The target is a plasmid stabilization protein from Bacteroidota.

Target sequence: MVKRKIEWSSQSKADLSNILEFFYIRNGSKTYSNKLNSKLRKAIRLLSKHPLIGIQSDVENIRAIIEGDYAIFYQIVEGTIRIITIWDCRQNPDNLTIKK

Starting nanobody, numbered sequentially along the chain: EVQLVESGGGLVQPGGSLRLSCAASGRTISTYYLAWYRQAPGKGRELVAGISAEGVTRYADSVKGRFTISRDNAKNTLYLQMNSLRPEDTAVYYCAAYRLPRRLGDTLHFDPTSYWGQGTLVTVSS

Predicted complex (target, then binder):
């Protein structure tokens, strides 16, 4: 199968940056942040060759792959895998829905 | 709704093999992402292997080449073939089934709906 291009949304770039910065500040060291970054990027690289590896959703072309405590939401489009957001599964995502 | 029951755990010597089964009931799981997790004493639960509805597999680095995940949608069952077992494979093994919930109204809900079994113990020791 032809590899699909990986494109990061503005949201997903911000999500990753915020996650890594949180652990850098909290720990006073880049060690955990670098390890986490490597794991998340490795999981994302799987999607280039294996876009159907993730968890199916009722929203067409949207899937998620779980890596440790994080869900990586992505969209399959022609020639491209769009990384939509990276979500910390330990945080309750239903907290966002309470606002509505 | 979906109930998952693991079986096939037991005591085995290093280098041995076991086959775990996870029988699902209540609903067909043919459209679910299925996975095996394990939890060793004093450690967190970790992904061992996953298989998508389309049959695409993923393995933890520690088990690649030794374990094989498979699904039989007709029997509503998930399997894990474990070969070349090592003492560090000792853990309670859990079956999981995932599906992302549908987004509703003006609110975005992407938290997965998940079901878990009660676990089956695998002990690898001389």
């Amino acid at each position: 199968m032809v590899k699909r291009k990986i494109e990061w949304s503005s949201q997903s770039k911000a999500d990753l940056s915020n996650i890594l910065e949180f652990f850098y500040i909290r720990n006073g060291s880049k060690t955990y942040s670098n390890k986490l970054n490597s794991k998340l990027r490795k999981a994302i690289r799987l999607l280039s060759k294996h876009p159907l590896i993730g968890i199916q959703s009722d929203v067409e072309n949207i899937r998620a792959i779980i890596e440790g405590d994080y869900a990586i939401f992505y969209q399959i489009v022609e020639g491209t895998i769009r990384i939509i957001t990276i979500w910390d599964c330990r945080q309750n995502p239903d907290n966002l829905t309470i606002k509505k | 709704e979906v109930q998952l029951v693991e079986s096939g755990g037991g005591l085995v010597q290093p280098g041995g093999s076991l086959r775990l089964s996870c029988a699902a009931s209540g609903r067909t799981i043919s459209t679910y992402y299925l996975a095996w997790y394990r939890q060793a004493p004093g450690k967190g639960r970790e992904l061992v292997a996953g298989i998508s509805a389309e049959g695409v597999t993923r393995y933890a680095d520690s088990v690649k080449g030794r374990f094989t995940i498979s699904r039989d949608n007709a029997k509503n069952t998930l399997y894990l073939q474990m070969n070349s077992l090592r003492p560090e494979d000792t853990a309670v093994y859990y079956c999981a089934a995932y599906r992302l919930p549908r987004r509703l109204g003006d609110t975005l809900h992407f938290d997965p709906t998940s079901y878990w079994g009660q676990g089956t113990l695998v002990t690898v020791s001389s």

All structures and outcomes described here are computed predictions, and none has been measured in an experiment.

## Design 1: Y33L

Y33, in the binder's CDR1, rests against target I55. With leucine there, predicted affinity falls sharply below that of the starting design, our first reference. The variant cannot be placed reliably on the target, so we can only infer that the starting interface depends on the ring's contribution.

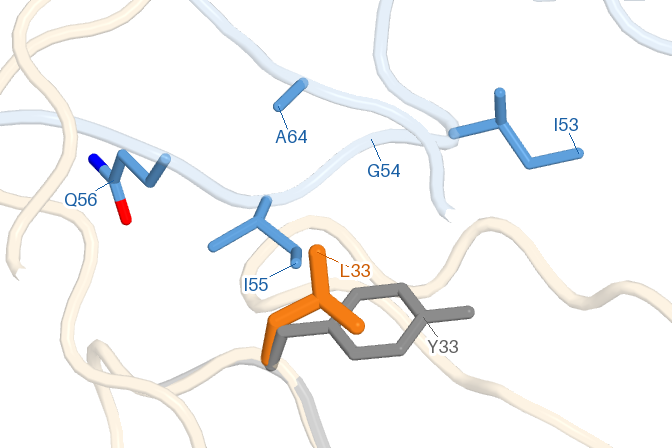
Y33L laid onto the earlier pose, with the old side chain gray, the new one orange and target residues, including G54 and I55, blue. Here and below, any dashes link polar atoms that lie close in one sampled model; the text goes by what most predictions agree on, which may be fewer bonds.

## Design 2: D106S

In CDR3, D106 only grazes target K100. Serine is predicted to diminish binding greatly, and no dependable pose emerges. Lost charge attraction or an altered loop shape may be responsible, but so faint a contact does not explain the result.

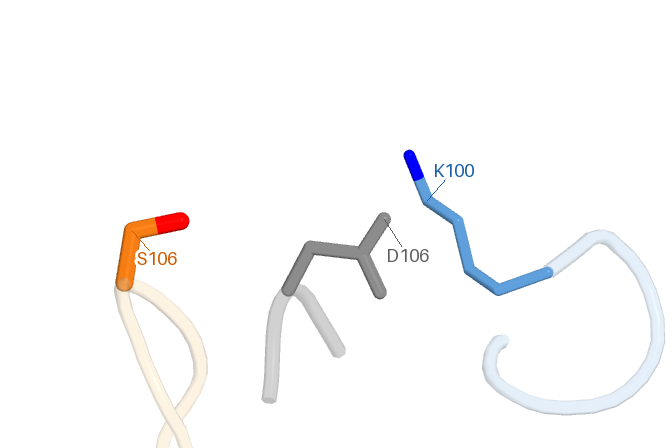
D106S laid onto the earlier pose, beside target K100.

## Design 3: R102Y

R102, also in CDR3, lies against target D58. The tyrosine variant comes out far behind in the prediction. Its placement is uncertain, but a rigid, bulky ring plausibly suits this acidic target loop less than a flexible arginine does.

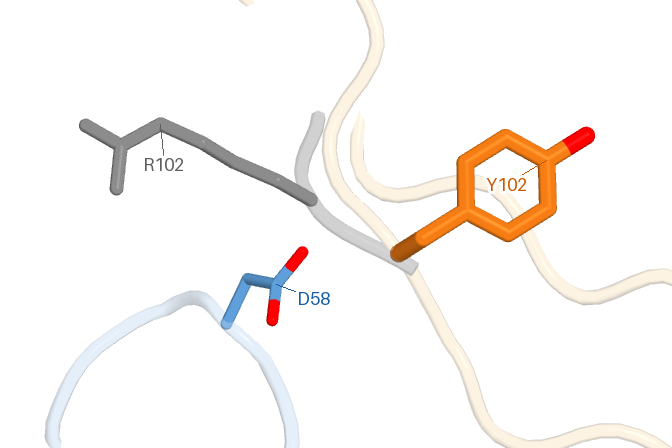
R102Y with target D58.

## Design 4: F110N

The binder's F110 sits on I62 and F73, hydrophobic residues on the target's strands. Asparagine is predicted to destabilize the complex severely. There is no trustworthy pose to inspect, though a small polar amide is probably a poor cover for this greasy surface.

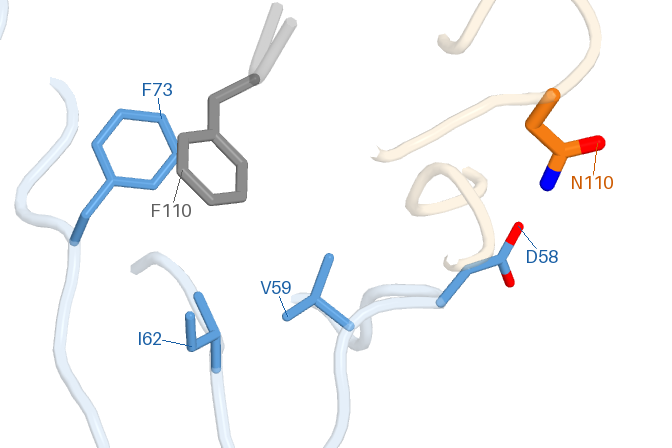
F110N laid onto the earlier pose, near target V59, I62 and F73.

## Design 5: P112L

P112, late in CDR3, makes no consistent contact with the target. Leucine is predicted to boost binding greatly, and this design becomes the reference. L112 reaches target C89, while binder R99 gains a hydrogen bond to the backbone of target Q56. The benefit may come from added hydrophobic surface, from releasing proline's constraint on the loop, or from both.

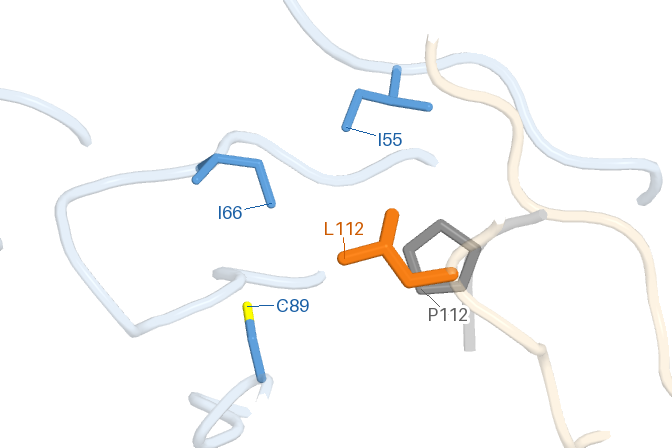
P112L with target I55, I66 and C89.

## Design 6: R102V

In the new reference, binder R102 touches target D58 and V59, and its backbone hydrogen-bonds to D58. Predicted affinity rises with valine, so this change is carried forward too.

V102 keeps the backbone bond and nestles against target V59 and I62. The pose shifts, bringing binder L108 onto target I62 and I84, while binder R99 gives up its bonds to target Q56 and D58. A compact hydrophobic side chain seems to allow packing that outweighs those polar losses.

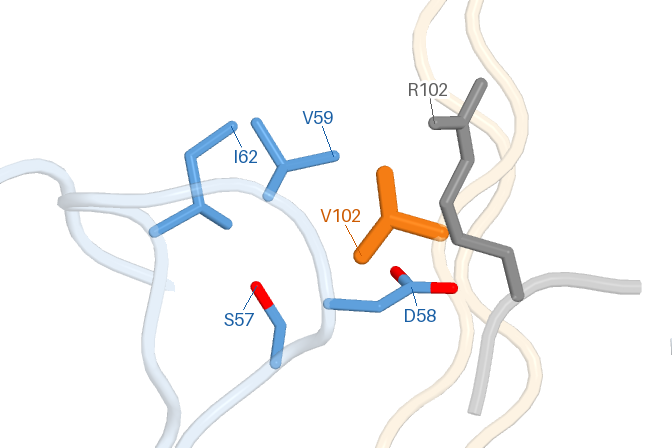
R102V with target D58, V59 and I62.

## Design 7: V102Y

Tyrosine now replaces the valine that meets target V59 and I62. Predicted affinity drops steeply, and valine stays. Y102 retains the backbone bond but leans on target D58 instead of the hydrophobic pair, and the pose moves again, taking binder L108 off target I84. New hydrogen bonds to target T97 and I98 do not compensate. Together with design 3, this suggests that the ring fits poorly here.

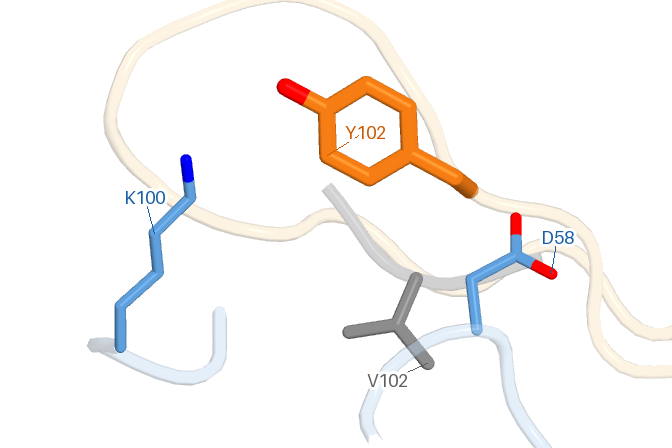
V102Y near target D58 and K100, with the old binder laid onto the new pose.

## Design 8: F110R

By now, binder F110 contacts target I62, F73, I84, T85 and W87. Putting arginine in its place is predicted to diminish binding drastically. R110 manages only a glancing contact with target W87. Since short asparagine and long arginine both fare badly, the requirement is probably hydrophobic character more than reach.

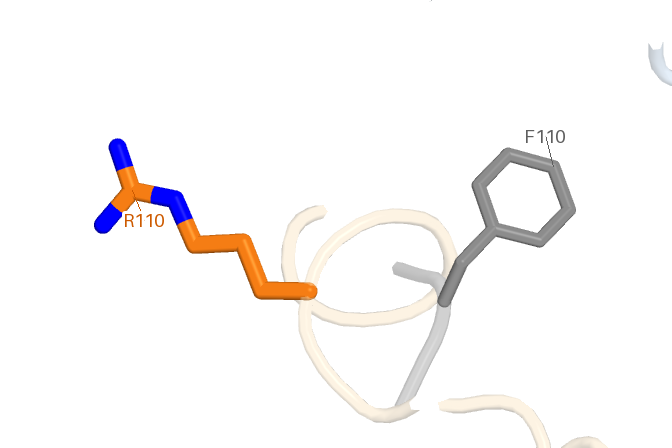
F110R, with the old binder laid onto the new pose.

## Design 9: P101R

P101 in CDR3 just brushes target D58. The arginine variant comes out ahead in the prediction and takes over as the reference. R101 lies against D58, and in CDR2, A53 and E54 pick up target Q56, although some CDR3 contacts elsewhere are lost. A positive charge beside the aspartate may help, though no salt bridge is modelled, and so may the removal of proline.

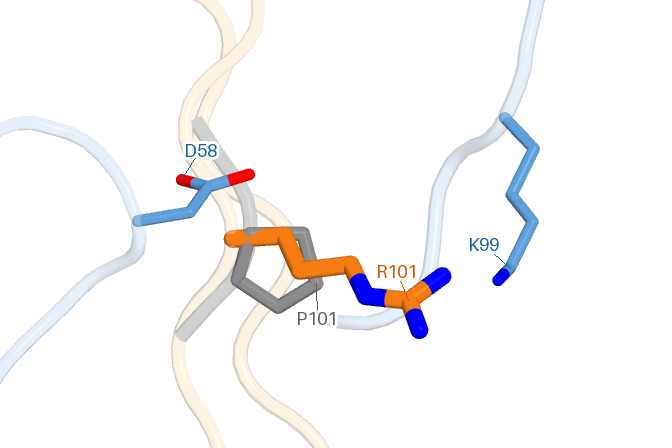
P101R with target D58 and K99.

## Design 10: D111E

Binder D111 makes only marginal contact with target I98. Lengthening it to glutamate leaves predicted affinity about the same, and the reference stands. E111 is just as loosely associated with target L96, suggesting that neither acid contributes much directly.

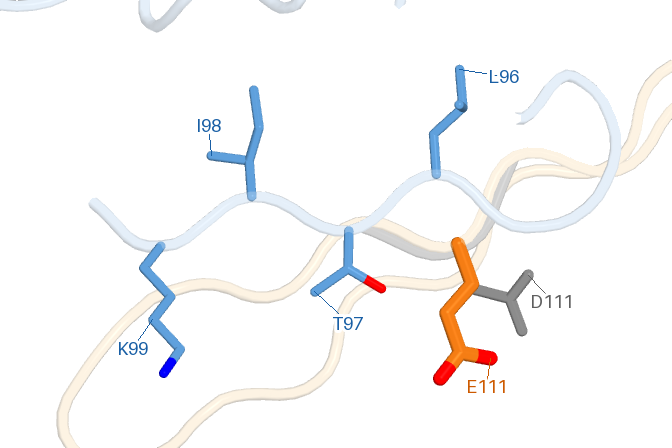
D111E alongside target L96, T97 and I98.

## Design 11: L104W

L104 in CDR3 leans on target V59. Tryptophan comes out level in the prediction and is not kept. The larger ring also reaches target I62 and K100, and binder H109 and F110 gain hydrogen bonds to target T97 and L96, respectively. The contacts alone do not explain why these additions bring no gain.

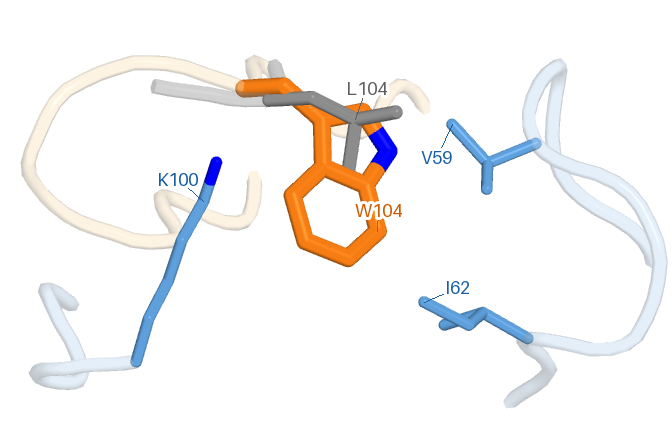
L104W with target V59, I62 and K100.

## Design 12: S52Y

In CDR2, S52 hydrogen-bonds to the backbone of target L52 and touches target I53. Tyrosine is predicted to destabilize the complex strongly. The ring spreads over target I53, G54, I55 and I65 and bonds to the backbone of I66. However, the serine's hydrogen bond is gone, and binder A53 and E54 lose their packing against target Q56 and L52. The extra bulk likely disturbs a closely seated loop.

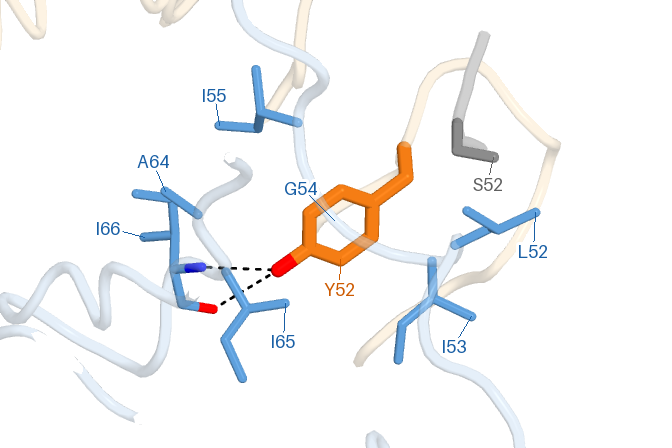
S52Y with target L52, I53, I55, I65 and I66.

## Design 13: R58M

The binder's R58 lies along target L46 and I53, hydrogen-bonds to the backbone of I66 and forms a salt bridge with E67. With methionine, predicted affinity falls. M58 keeps only the I53 contact, and binder S52, A53 and E54 each lose some packing. Methionine can mimic arginine's aliphatic stem, so the missing charged tip is the likely cause.

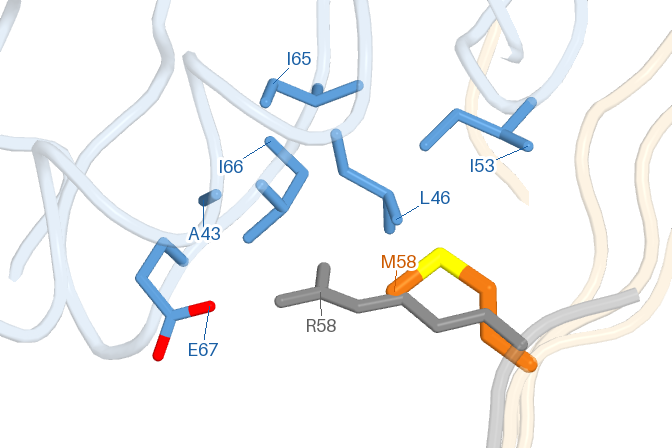
R58M with target L46, I53, I66 and E67.

## Design 14: Y33L

The first change returns on the current reference, where binder Y33 covers target G54 and I55. Predicted binding is essentially unchanged, and tyrosine is retained. L33 holds both contacts, and the backbone of binder G105 gains a hydrogen bond to target K100. The contrast with design 1 suggests that the remodelled CDR3 makes the interface less dependent on this ring.

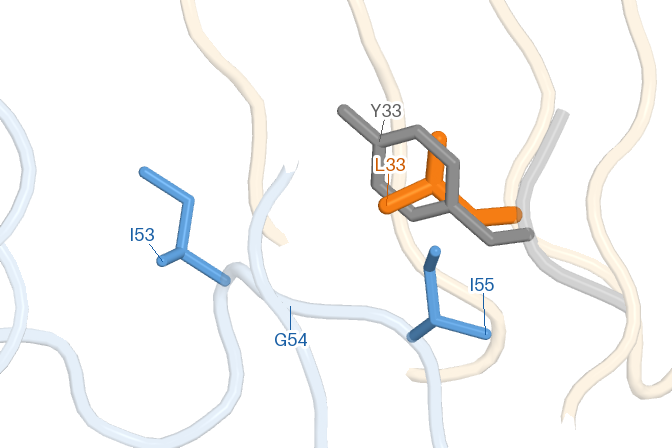
Y33L with target I53, G54 and I55.

## Design 15: R101F

Phenylalanine replaces binder R101, which rests on target D58. The prediction puts the two designs roughly even, so arginine remains. F101 also touches D58, while binder E54 loses its hydrogen bond to target Q56. Because an uncharged ring does about as well, the gain in design 9 probably owes more to replacing proline or adding packing than to charge.

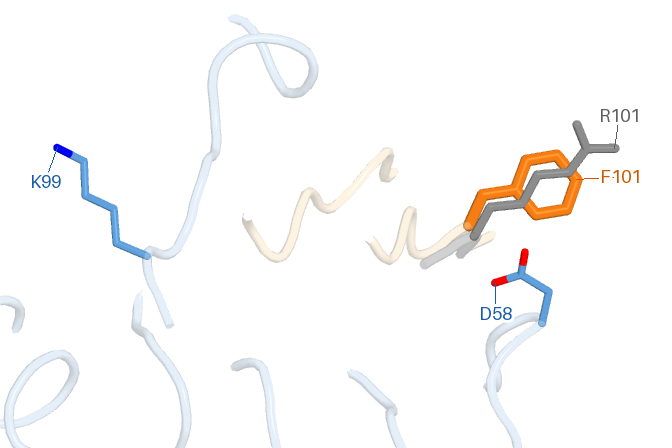
R101F with target D58 and K99.

## Design 16: R58L

Leucine takes the place of binder R58, which links target L46 and I53 with I66 and E67. This design comes out behind in the prediction. L58 has no persistent contact with the target, and CDR2 loses the same packing as it does with methionine. Both results point to a need for arginine's length and polar end.

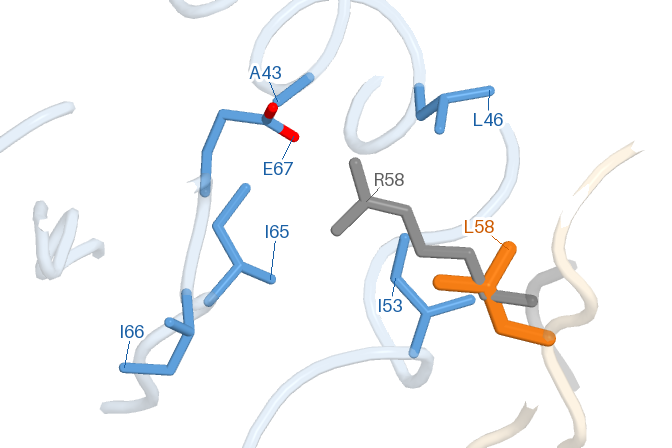
R58L with target L46, I53, I66 and E67.

## What the predictions favor

The best design carries P101R+R102V+P112L. Its predicted affinity is far above that of the start, and its interface is modelled with confidence.

Final sequence: EVQLVESGGGLVQPGGSLRLSCAASGRTISTYYLAWYRQAPGKGRELVAGISAEGVTRYADSVKGRFTISRDNAKNTLYLQMNSLRPEDTAVYYCAAYRLRVRLGDTLHFDLTSYWGQGTLVTVSS

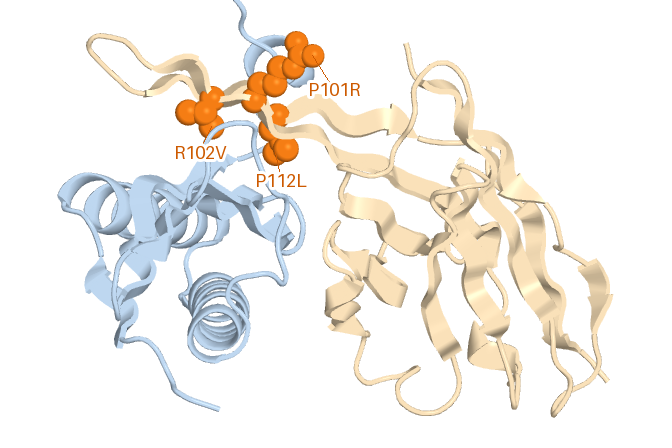
The final complex, with the target pale blue, the binder pale orange and the side chains of P101R+R102V+P112L as orange spheres.

The predictions favor a CDR3 that covers the target's hydrophobic surface around V59, I62, F73 and I84. That means a large nonpolar ring at binder position 110 and a compact hydrophobic residue at 102, with L100 and L108 packing alongside. Leucine is preferred to proline at 112, where it ends up against target F73, and either arginine or phenylalanine serves at 101.

In CDR2, they favor the small, hydrogen-bonding S52 and the long, charged R58, which reaches target E67 and the backbone of I66. Binder position 33 needs a side chain that covers target I55, with tyrosine the safer choice because leucine is tolerated only with the altered CDR3. Binder D106 also looks worth keeping, although it is tested only in the starting design.

The changes to avoid are polar residues at 110, tyrosine at 52 or 102, and purely hydrophobic replacements at 58. Enlarging the side chain at 104 or 111 brings no predicted benefit.